# Supplementary Note: Side-chain swaps at an arginine-lined site on a DUF3253 domain

An arginine on a β-strand is the most distinctive residue of this site, because binder acids reach it from more than one direction. It belongs to a DUF3253 domain-containing protein from Hyphomicrobiales, the target of a 76-residue minibinder. All structures and binding effects described here were computed, not measured, and may be wrong.

Target sequence: MRFDGRCRPKCSMKAAMSTDSRRDAAAPTTLPDDLSTEAALLRLTAACGPGKSISPMDAAQALMTEAEWQRALPVVRRVAVRMAQEGRLLIYRKGKPIDPAELRGVYRIGAPRDE

Starting binder sequence: PFSKLERRILRKFRRLIRENYEILPESALNGYEAMLEGDIDDEEIDDIIRELEGFRENEVVRELIEDLREYKRERA

Predicted starting complex, target first:
Amino acid sequence: MRFDGRCRPKCSMKAAMSTDSRRDAAAPTTLPDDLSTEAALLRLTAACGPGKSISPMDAAQALMTEAEWQRALPVVRRVAVRMAQEGRLLIYRKGKPIDPAELRGVYRIGAPRDE
Amino acid sequence: PFSKLERRILRKFRRLIRENYEILPESALNGYEAMLEGDIDDEEIDDIIRELEGFRENEVVRELIEDLREYKRERA
């Protein structure tokens, strides 16, 4: 049995305590705002550690309930690109940092070099 | 030119994008773009599969996940 050093994709992302599901039935979908998204990205990349990366899915799941987390993916992308342009994150493709202005395809997000 | 399996994967991505699943389009678009460019790697395939797992109620998504796993195996 082998332990992965990343234990958070599983049960810790349930965020069961953020849970007033009653508000969802009739209201418009509430997407994360940019400040909340920024805070989640900083927290998750810092927890991941230098030289490692998270997926946009990790951030989206931290921001929204299990049923709707994919809806946060566009906001995560937009905020991650902005933060990378500001030097506060790195965006990776294929294990290498890229110019965030040229982001396309599947990407990951990491802490800046030299923290 | 694309292989038979690659064309099958691309058709399923296009179908998901065309059917306008509100929640899914960005994930499908990212995977489709990476496949079209011919530079997708195994980590990217794994991330796409992780994103798609949330939509396994959709038959095309289930089939696409299996095709992506097959594609990863053929490249090993």

That arginine is target Arg93. Beside it lie target Lys94, Arg104 and Arg108, with Gly105 and Val106 between the last two. A helical flank of the target adds Met57, Gln70, Arg71, Leu73 and Pro74. In the starting model, binder helix 2 carried Glu37 to Arg93 and Arg104, while helix 3 carried Glu43 and Asp47 to Arg108. Each variant below was compared with the working design, which at first was the starting binder.

## The arginine face

The first variant combined Glu33Ser/Ile40Gln/Asp47Trp and was predicted to bind worse, so the starting binder was kept. Binder Glu33 and Ile40 had only grazed the target, at Arg104, Gly105 and Lys94, whereas Asp47 had formed a salt bridge with Arg108. The variant had no reliable modelled pose. Losing the acid opposite Arg108 may have contributed, but the three swaps cannot be separated.

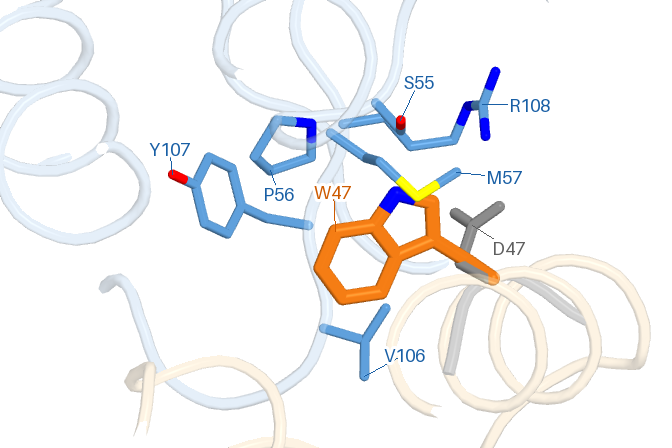
Asp47Trp, with the old side chain in gray, the new one in orange and target residues including Met57, Val106 and Arg108 in blue; the variant is laid onto the earlier pose. Each close-up shows one of several predicted models, with close polar atoms joined by dashes; the text goes by what most predictions agree on, which may be fewer bonds.

The next variant, Glu37Asp on helix 2, was predicted to bind far better and became the working design. Both side chains formed salt bridges with target Arg93 and Arg104 and rested against Arg104. The listed contacts therefore do not explain the gain; perhaps the shorter acid simply fits better between the two arginines.

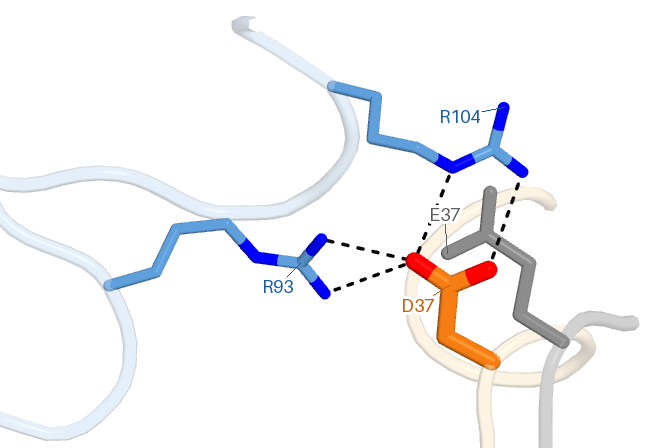
Glu37Asp beside target Arg93 and Arg104.

## Helix 2 beside Val106

Ala34Asn/Gly54Leu was expected to reduce affinity greatly, and the working design stood. Binder Ala34 lay lightly against target Arg93, Gly105 and Val106, and Gly54, on helix 3, skimmed Gln70. Both swaps added bulk at close quarters, a possible cause, though the pose was unreliable and the pair leaves the blame shared.

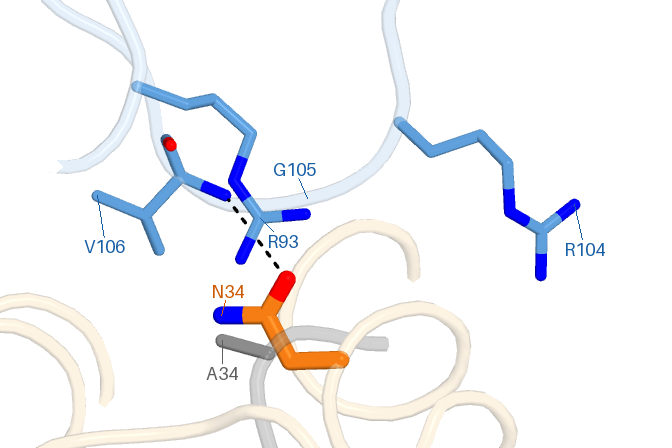
Ala34Asn near target Arg93, Arg104, Gly105 and Val106.

Ala34Leu tested the helix 2 position alone. Predicted binding was again much weaker, and the swap was not kept. The small alanine had fitted lightly against Arg93, Gly105 and Val106; leucine left no dependable pose. Its larger side chain probably had too little room.

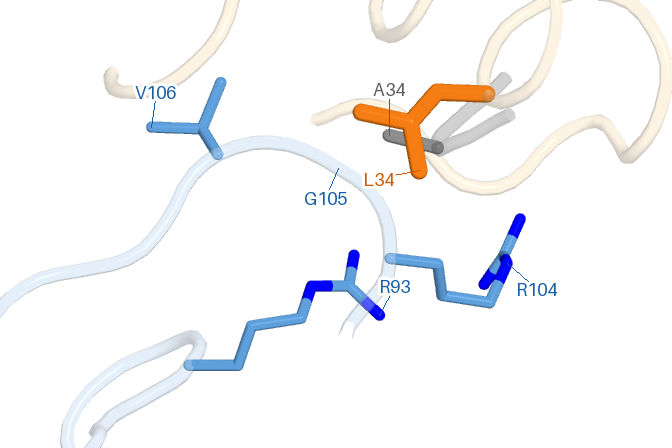
Ala34Leu near target Arg93, Arg104, Gly105 and Val106.

## Helix 3 from Lys94 to Arg108

Glu43Trp/Glu44Leu replaced two neighboring acids and was expected to hurt badly, so both glutamates stayed. Binder Glu43 had paired with target Arg108, and Glu44 had paired with Lys94 while also touching Val106. Neither new side chain can form a salt bridge, which may matter beside these basic residues. The modelled placement was too uncertain to show what replaced the old contacts.

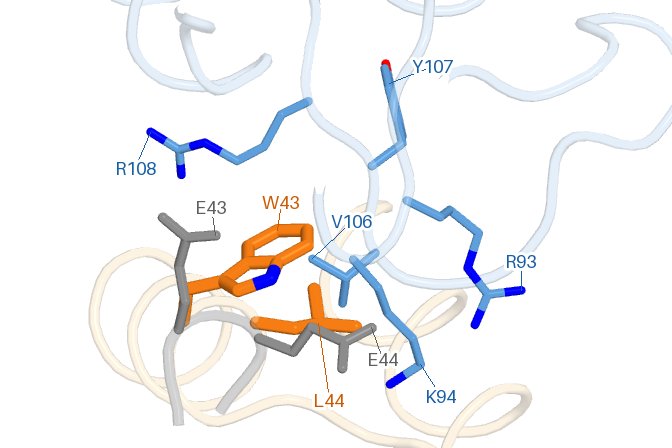
Glu43Trp and Glu44Leu near target Arg93, Lys94, Val106 and Arg108, laid onto the earlier pose.

In Asp47Glu, one acid replaced another on helix 3. Predicted binding was far weaker, and Asp47 was retained. In the working design it formed a salt bridge with target Arg108 and lay against Met57 and Val106. Because the charge was unchanged, the extra length of glutamate is the likelier problem, though no trustworthy pose showed how.

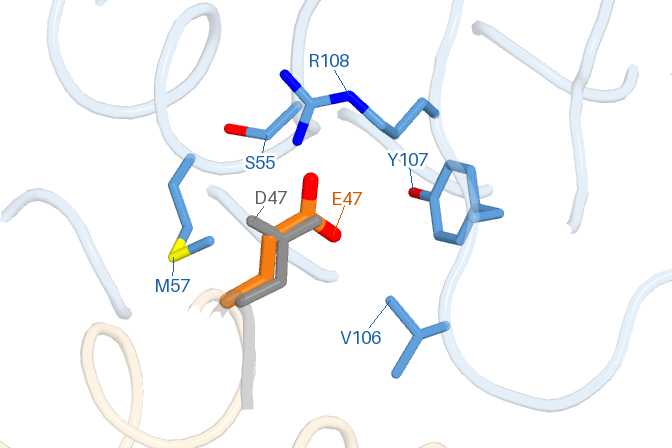
Asp47Glu near target Met57, Val106 and Arg108, laid onto the earlier pose.

## The helical flank at Met57 and Pro74

Glu26Met/Glu43Lys/Glu51Ala was predicted to bind much worse and was set aside. Binder Glu26 had rested on target Pro74, Glu51 on Met57 and Leu73, and Glu43 had paired with Arg108. Lysine at position 43 would bring a positive charge towards that arginine, a plausible source of repulsion. With three swaps and no clear pose, their separate effects remain unknown.

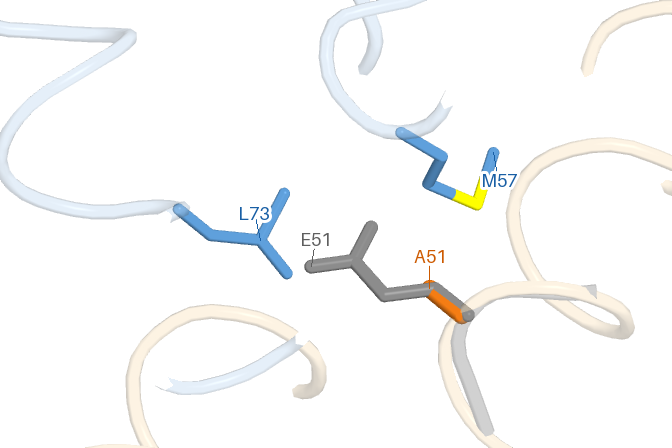
Glu51Ala beside target Met57 and Leu73, laid onto the earlier pose.

Glu26Arg/Ala34Ser/Glu51Lys likewise was expected to reduce affinity sharply, leaving the working design unchanged. The glutamates on the flank had touched Pro74, Met57 and Leu73, while Ala34 remained close to Val106. Turning two acids into bases on a binder facing an arginine-rich target may have been unfavorable. The result cannot be pinned on any one swap, including the modest change to serine.

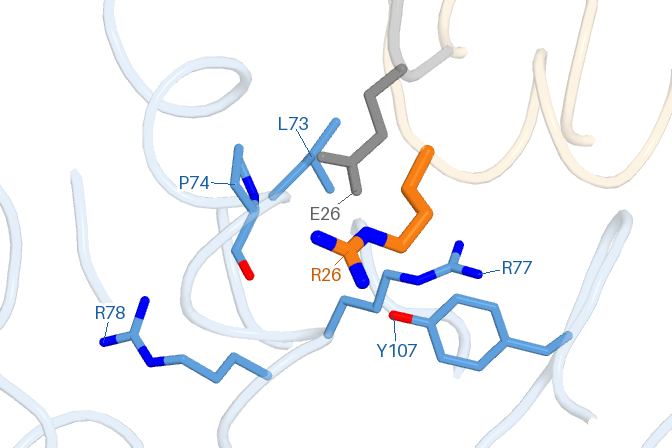
Glu26Arg near target Leu73, Pro74, Arg77 and Arg78, laid onto the earlier pose.

## Arg93 and Arg104 with their neighbors

Glu33Tyr/Asp37Gln altered two helix 2 positions, and predicted binding was greatly reduced; neither swap was carried forward. Binder Glu33 had hydrogen-bonded to the backbone of target Gly105 and rested on Arg104, and Asp37 had bridged Arg93 and Arg104. Glutamine is polar but uncharged, so losing those salt bridges is a reasonable suspect. Tyrosine changed at the same time, and no firm pose separated the two.

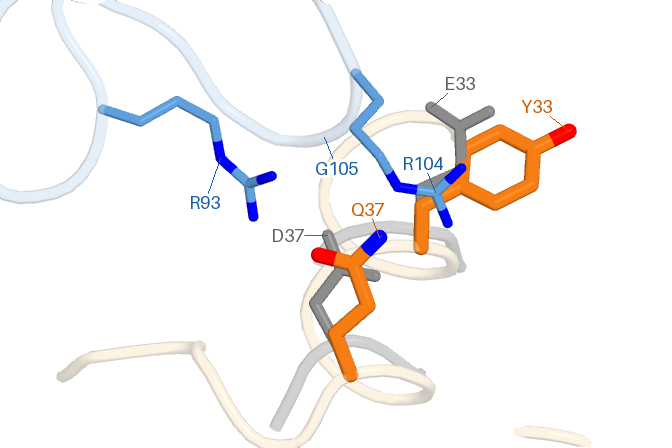
Glu33Tyr and Asp37Gln near target Arg93, Arg104 and Gly105, laid onto the earlier pose.

Ile23Leu/Asp37Glu restored the starting acid at position 37 and changed a loop residue. It was predicted to bind far worse, so Asp37 and Ile23 remained. Ile23 had touched target Gln70 and Arg71. The setback agrees with the earlier preference for aspartate over glutamate, although leucine may have contributed and the contacts could not be resolved.

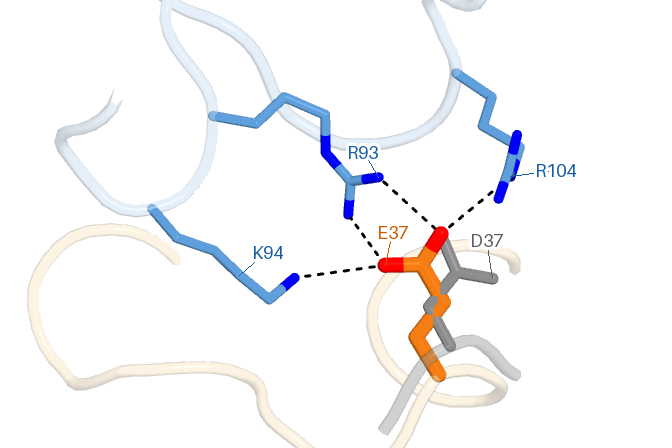
Asp37Glu near target Arg93, Lys94 and Arg104.

Asp37Gln/Arg50Met was also expected to hurt severely, and the working design held. Beyond the acid facing Arg93 and Arg104, the variant gave up binder Arg50, which had paired with target Asp58, hydrogen-bonded to Ser55 and Gln61, and lain against Met57. Methionine cannot replace that charge pairing. Both swaps removed charged contacts, so the loss may be shared; the new pose was not reliable.

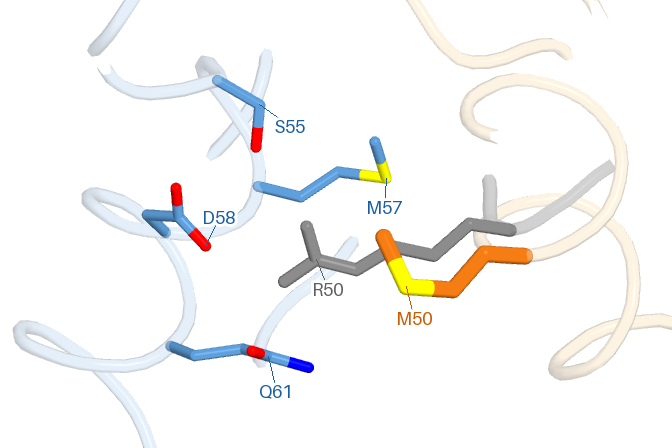
Arg50Met near target Ser55, Met57, Asp58 and Gln61, laid onto the earlier pose.

## The Val106 and Arg108 strip

Glu43Gln/Glu44Leu was predicted to bind much worse and was not adopted. It removed the salt bridges from Glu43 to target Arg108 and from Glu44 to Lys94. Leucine at position 44 had also been present in the earlier tryptophan pair, so loss of polar contact with Lys94 is a possible common factor. Neither pair isolated it.

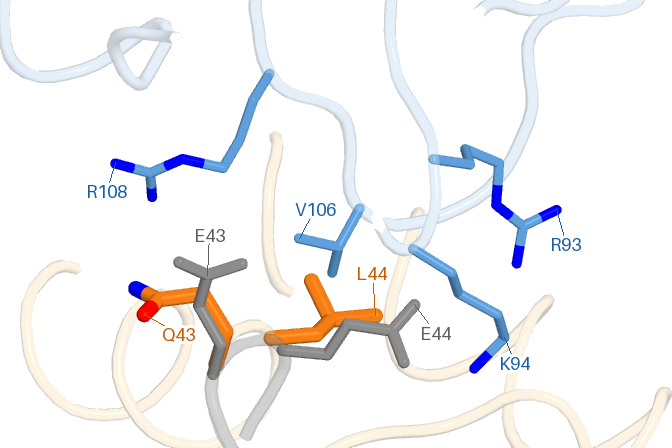
Glu43Gln and Glu44Leu near target Arg93, Lys94, Val106 and Arg108, laid onto the earlier pose.

Glu43Gln/Ile48Leu kept Glu44. Predicted binding was improved, and this became the working design. Gln43 still lay against target Arg108 but no longer formed a salt bridge, and Leu48 kept the contact with Val106 that Ile48 had made. Asp47 lost its contact with Val106. These changes do not explain the benefit, nor do they show which swap supplied it.

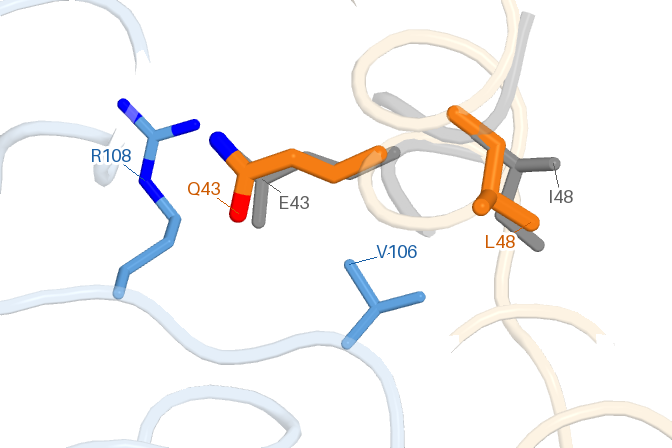
Glu43Gln and Ile48Leu beside target Val106 and Arg108.

## Helix 2 around Arg77 and Gly105

Asn30Tyr/Gly54His left predicted binding about unchanged, and the working design was kept. Asn30 had hydrogen-bonded to target Arg77 and touched Gly105; Tyr30 instead lay against Arg77, Gly105 and Val106. His54 reached Met57 and Trp69. Meanwhile, Asp37 lost its salt bridge with Arg93 and Glu44 lost its own with Lys94, while Asp39 gained one with Arg93. The new contacts may have been offset by those losses.

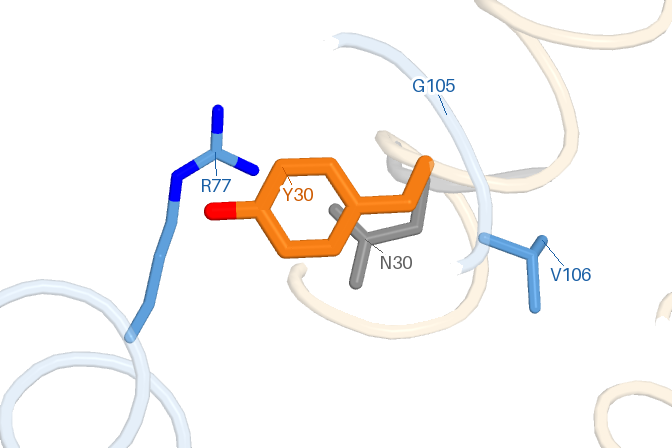
Asn30Tyr near target Arg77, Gly105 and Val106, with the old binder laid onto the new pose.

Asn30Met, made alone, was expected to reduce affinity, so Asn30 stayed. Methionine kept contact with target Gly105 and added Val106 and Tyr107, but the hydrogen bond to Arg77 disappeared. Greasy contact may not have made up for that polar interaction.

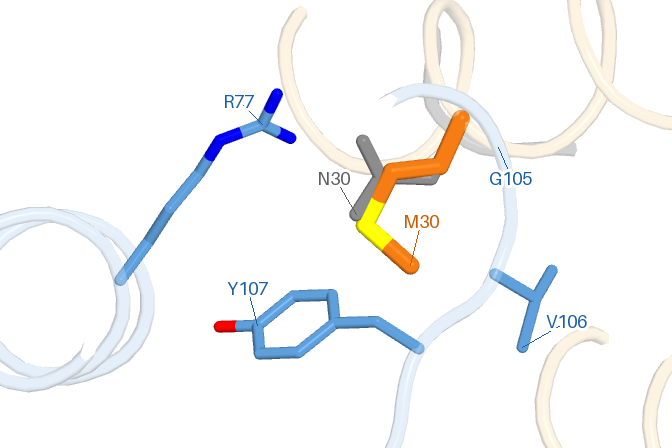
Asn30Met near target Arg77, Gly105, Val106 and Tyr107.

Glu33Asp was another single swap, and its predicted binding was weaker; Glu33 was retained. Aspartate formed a salt bridge with target Arg104 but lost the hydrogen bond that glutamate had made to the backbone of Gly105. The shorter side chain may suit this position less well, even with its charge preserved.

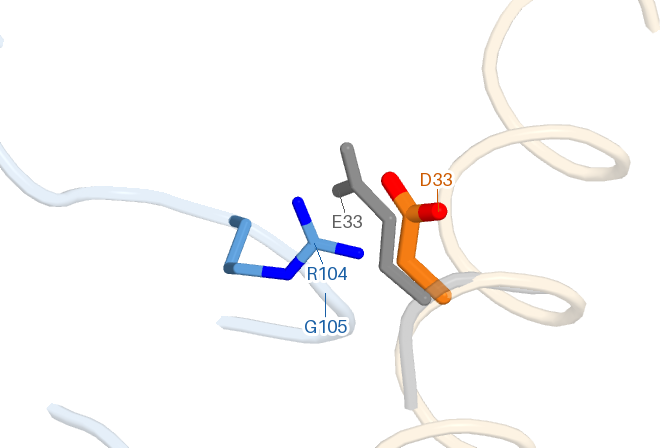
Glu33Asp beside target Arg104 and Gly105.

## From the Val106 backbone to Lys94 and Arg71

Ala34Ser/Asp41Thr was predicted to bind better and replaced the working design. Ser34 gained a hydrogen bond to the backbone of target Val106, and Thr41 settled against Lys94, which Asp41 had merely brushed. Glu44 exchanged its salt bridge with Lys94 for a hydrogen bond to that residue's backbone. A small polar side chain plausibly suits position 34, but the gain belongs to the pair.

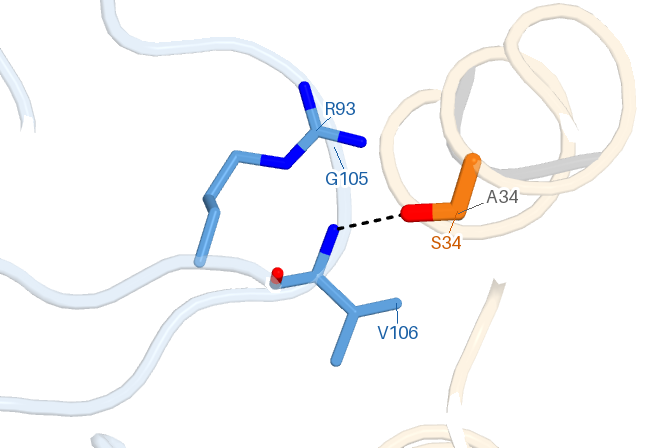
Ala34Ser near target Arg93, Gly105 and Val106, with the old binder laid onto the new pose.

Tyr21Ile/Ile23Lys/Asp39Gly changed three loop residues. Predicted binding was stronger, and all three swaps were carried forward. Lys23 gained a hydrogen bond to the backbone of target Ala67 and lay against Gln70 and Arg71, despite sharing Arg71's positive charge. Position 21 had no steady target contact before or after, and Gly39 kept only a light touch on Lys94. The whole pose shifted, so the new bond is at most a partial explanation.

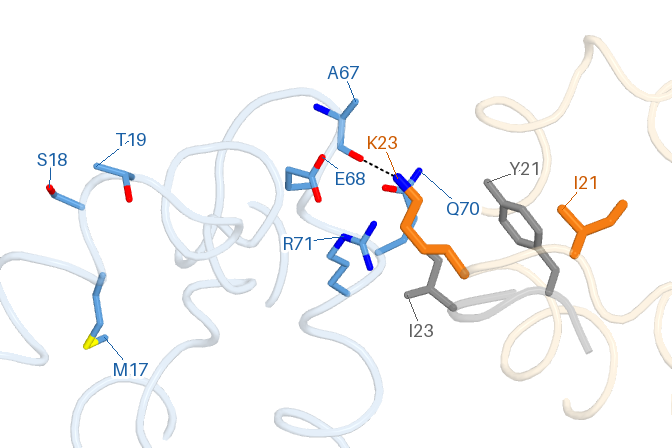
Tyr21Ile and Ile23Lys near target residues including Ala67, Gln70 and Arg71.

## The complete interface

This last variant was the overall best, with predicted binding far stronger than that of the starting binder.

Final binder sequence: PFSKLERRILRKFRRLIRENIEKLPESALNGYESMLDGGITDQEIDDLIRELEGFRENEVVRELIEDLREYKRERA

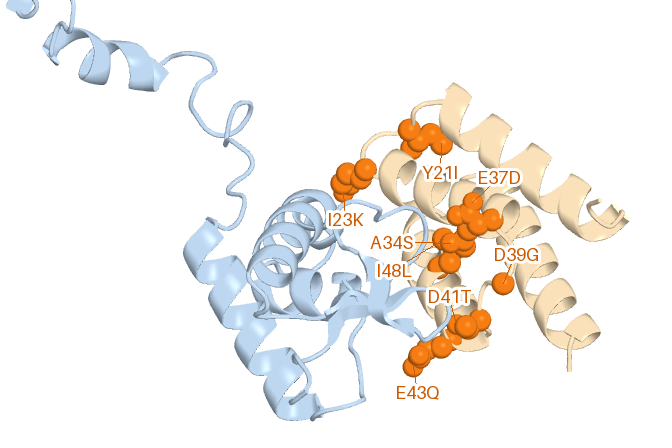
The whole final complex, with the target in pale blue, the binder in pale orange and the side chains that differ from the start as orange spheres.

## What this target wants from a binder

The predictions favor a short acid at binder position 37, facing target Arg93 and Arg104: aspartate surpassed glutamate directly, and both glutamine variants fared badly in combination. Position 47 also favors aspartate, opposite Arg108, over the longer glutamate. Position 33 shows the reverse preference, with glutamate favored over aspartate beside Arg104 and Gly105.

Position 34 needs a small side chain near Val106. Leucine alone was strongly disfavored, while serine appeared in one poor combination and one favorable one. Asparagine at position 30 is favored over methionine, and tyrosine there, paired with another swap, brought no net change.

Other lessons are less certain. Glutamine is acceptable at position 43 in the right company, and leucine at 48 can cover Val106. Leucine at 44 is best avoided, since both pairs containing it did poorly. Lysine at 23 is compatible with nearby Arg71 in the final design. Keeping Glu26, Arg50 and Glu51 along the helical flank is prudent, though none was tested alone.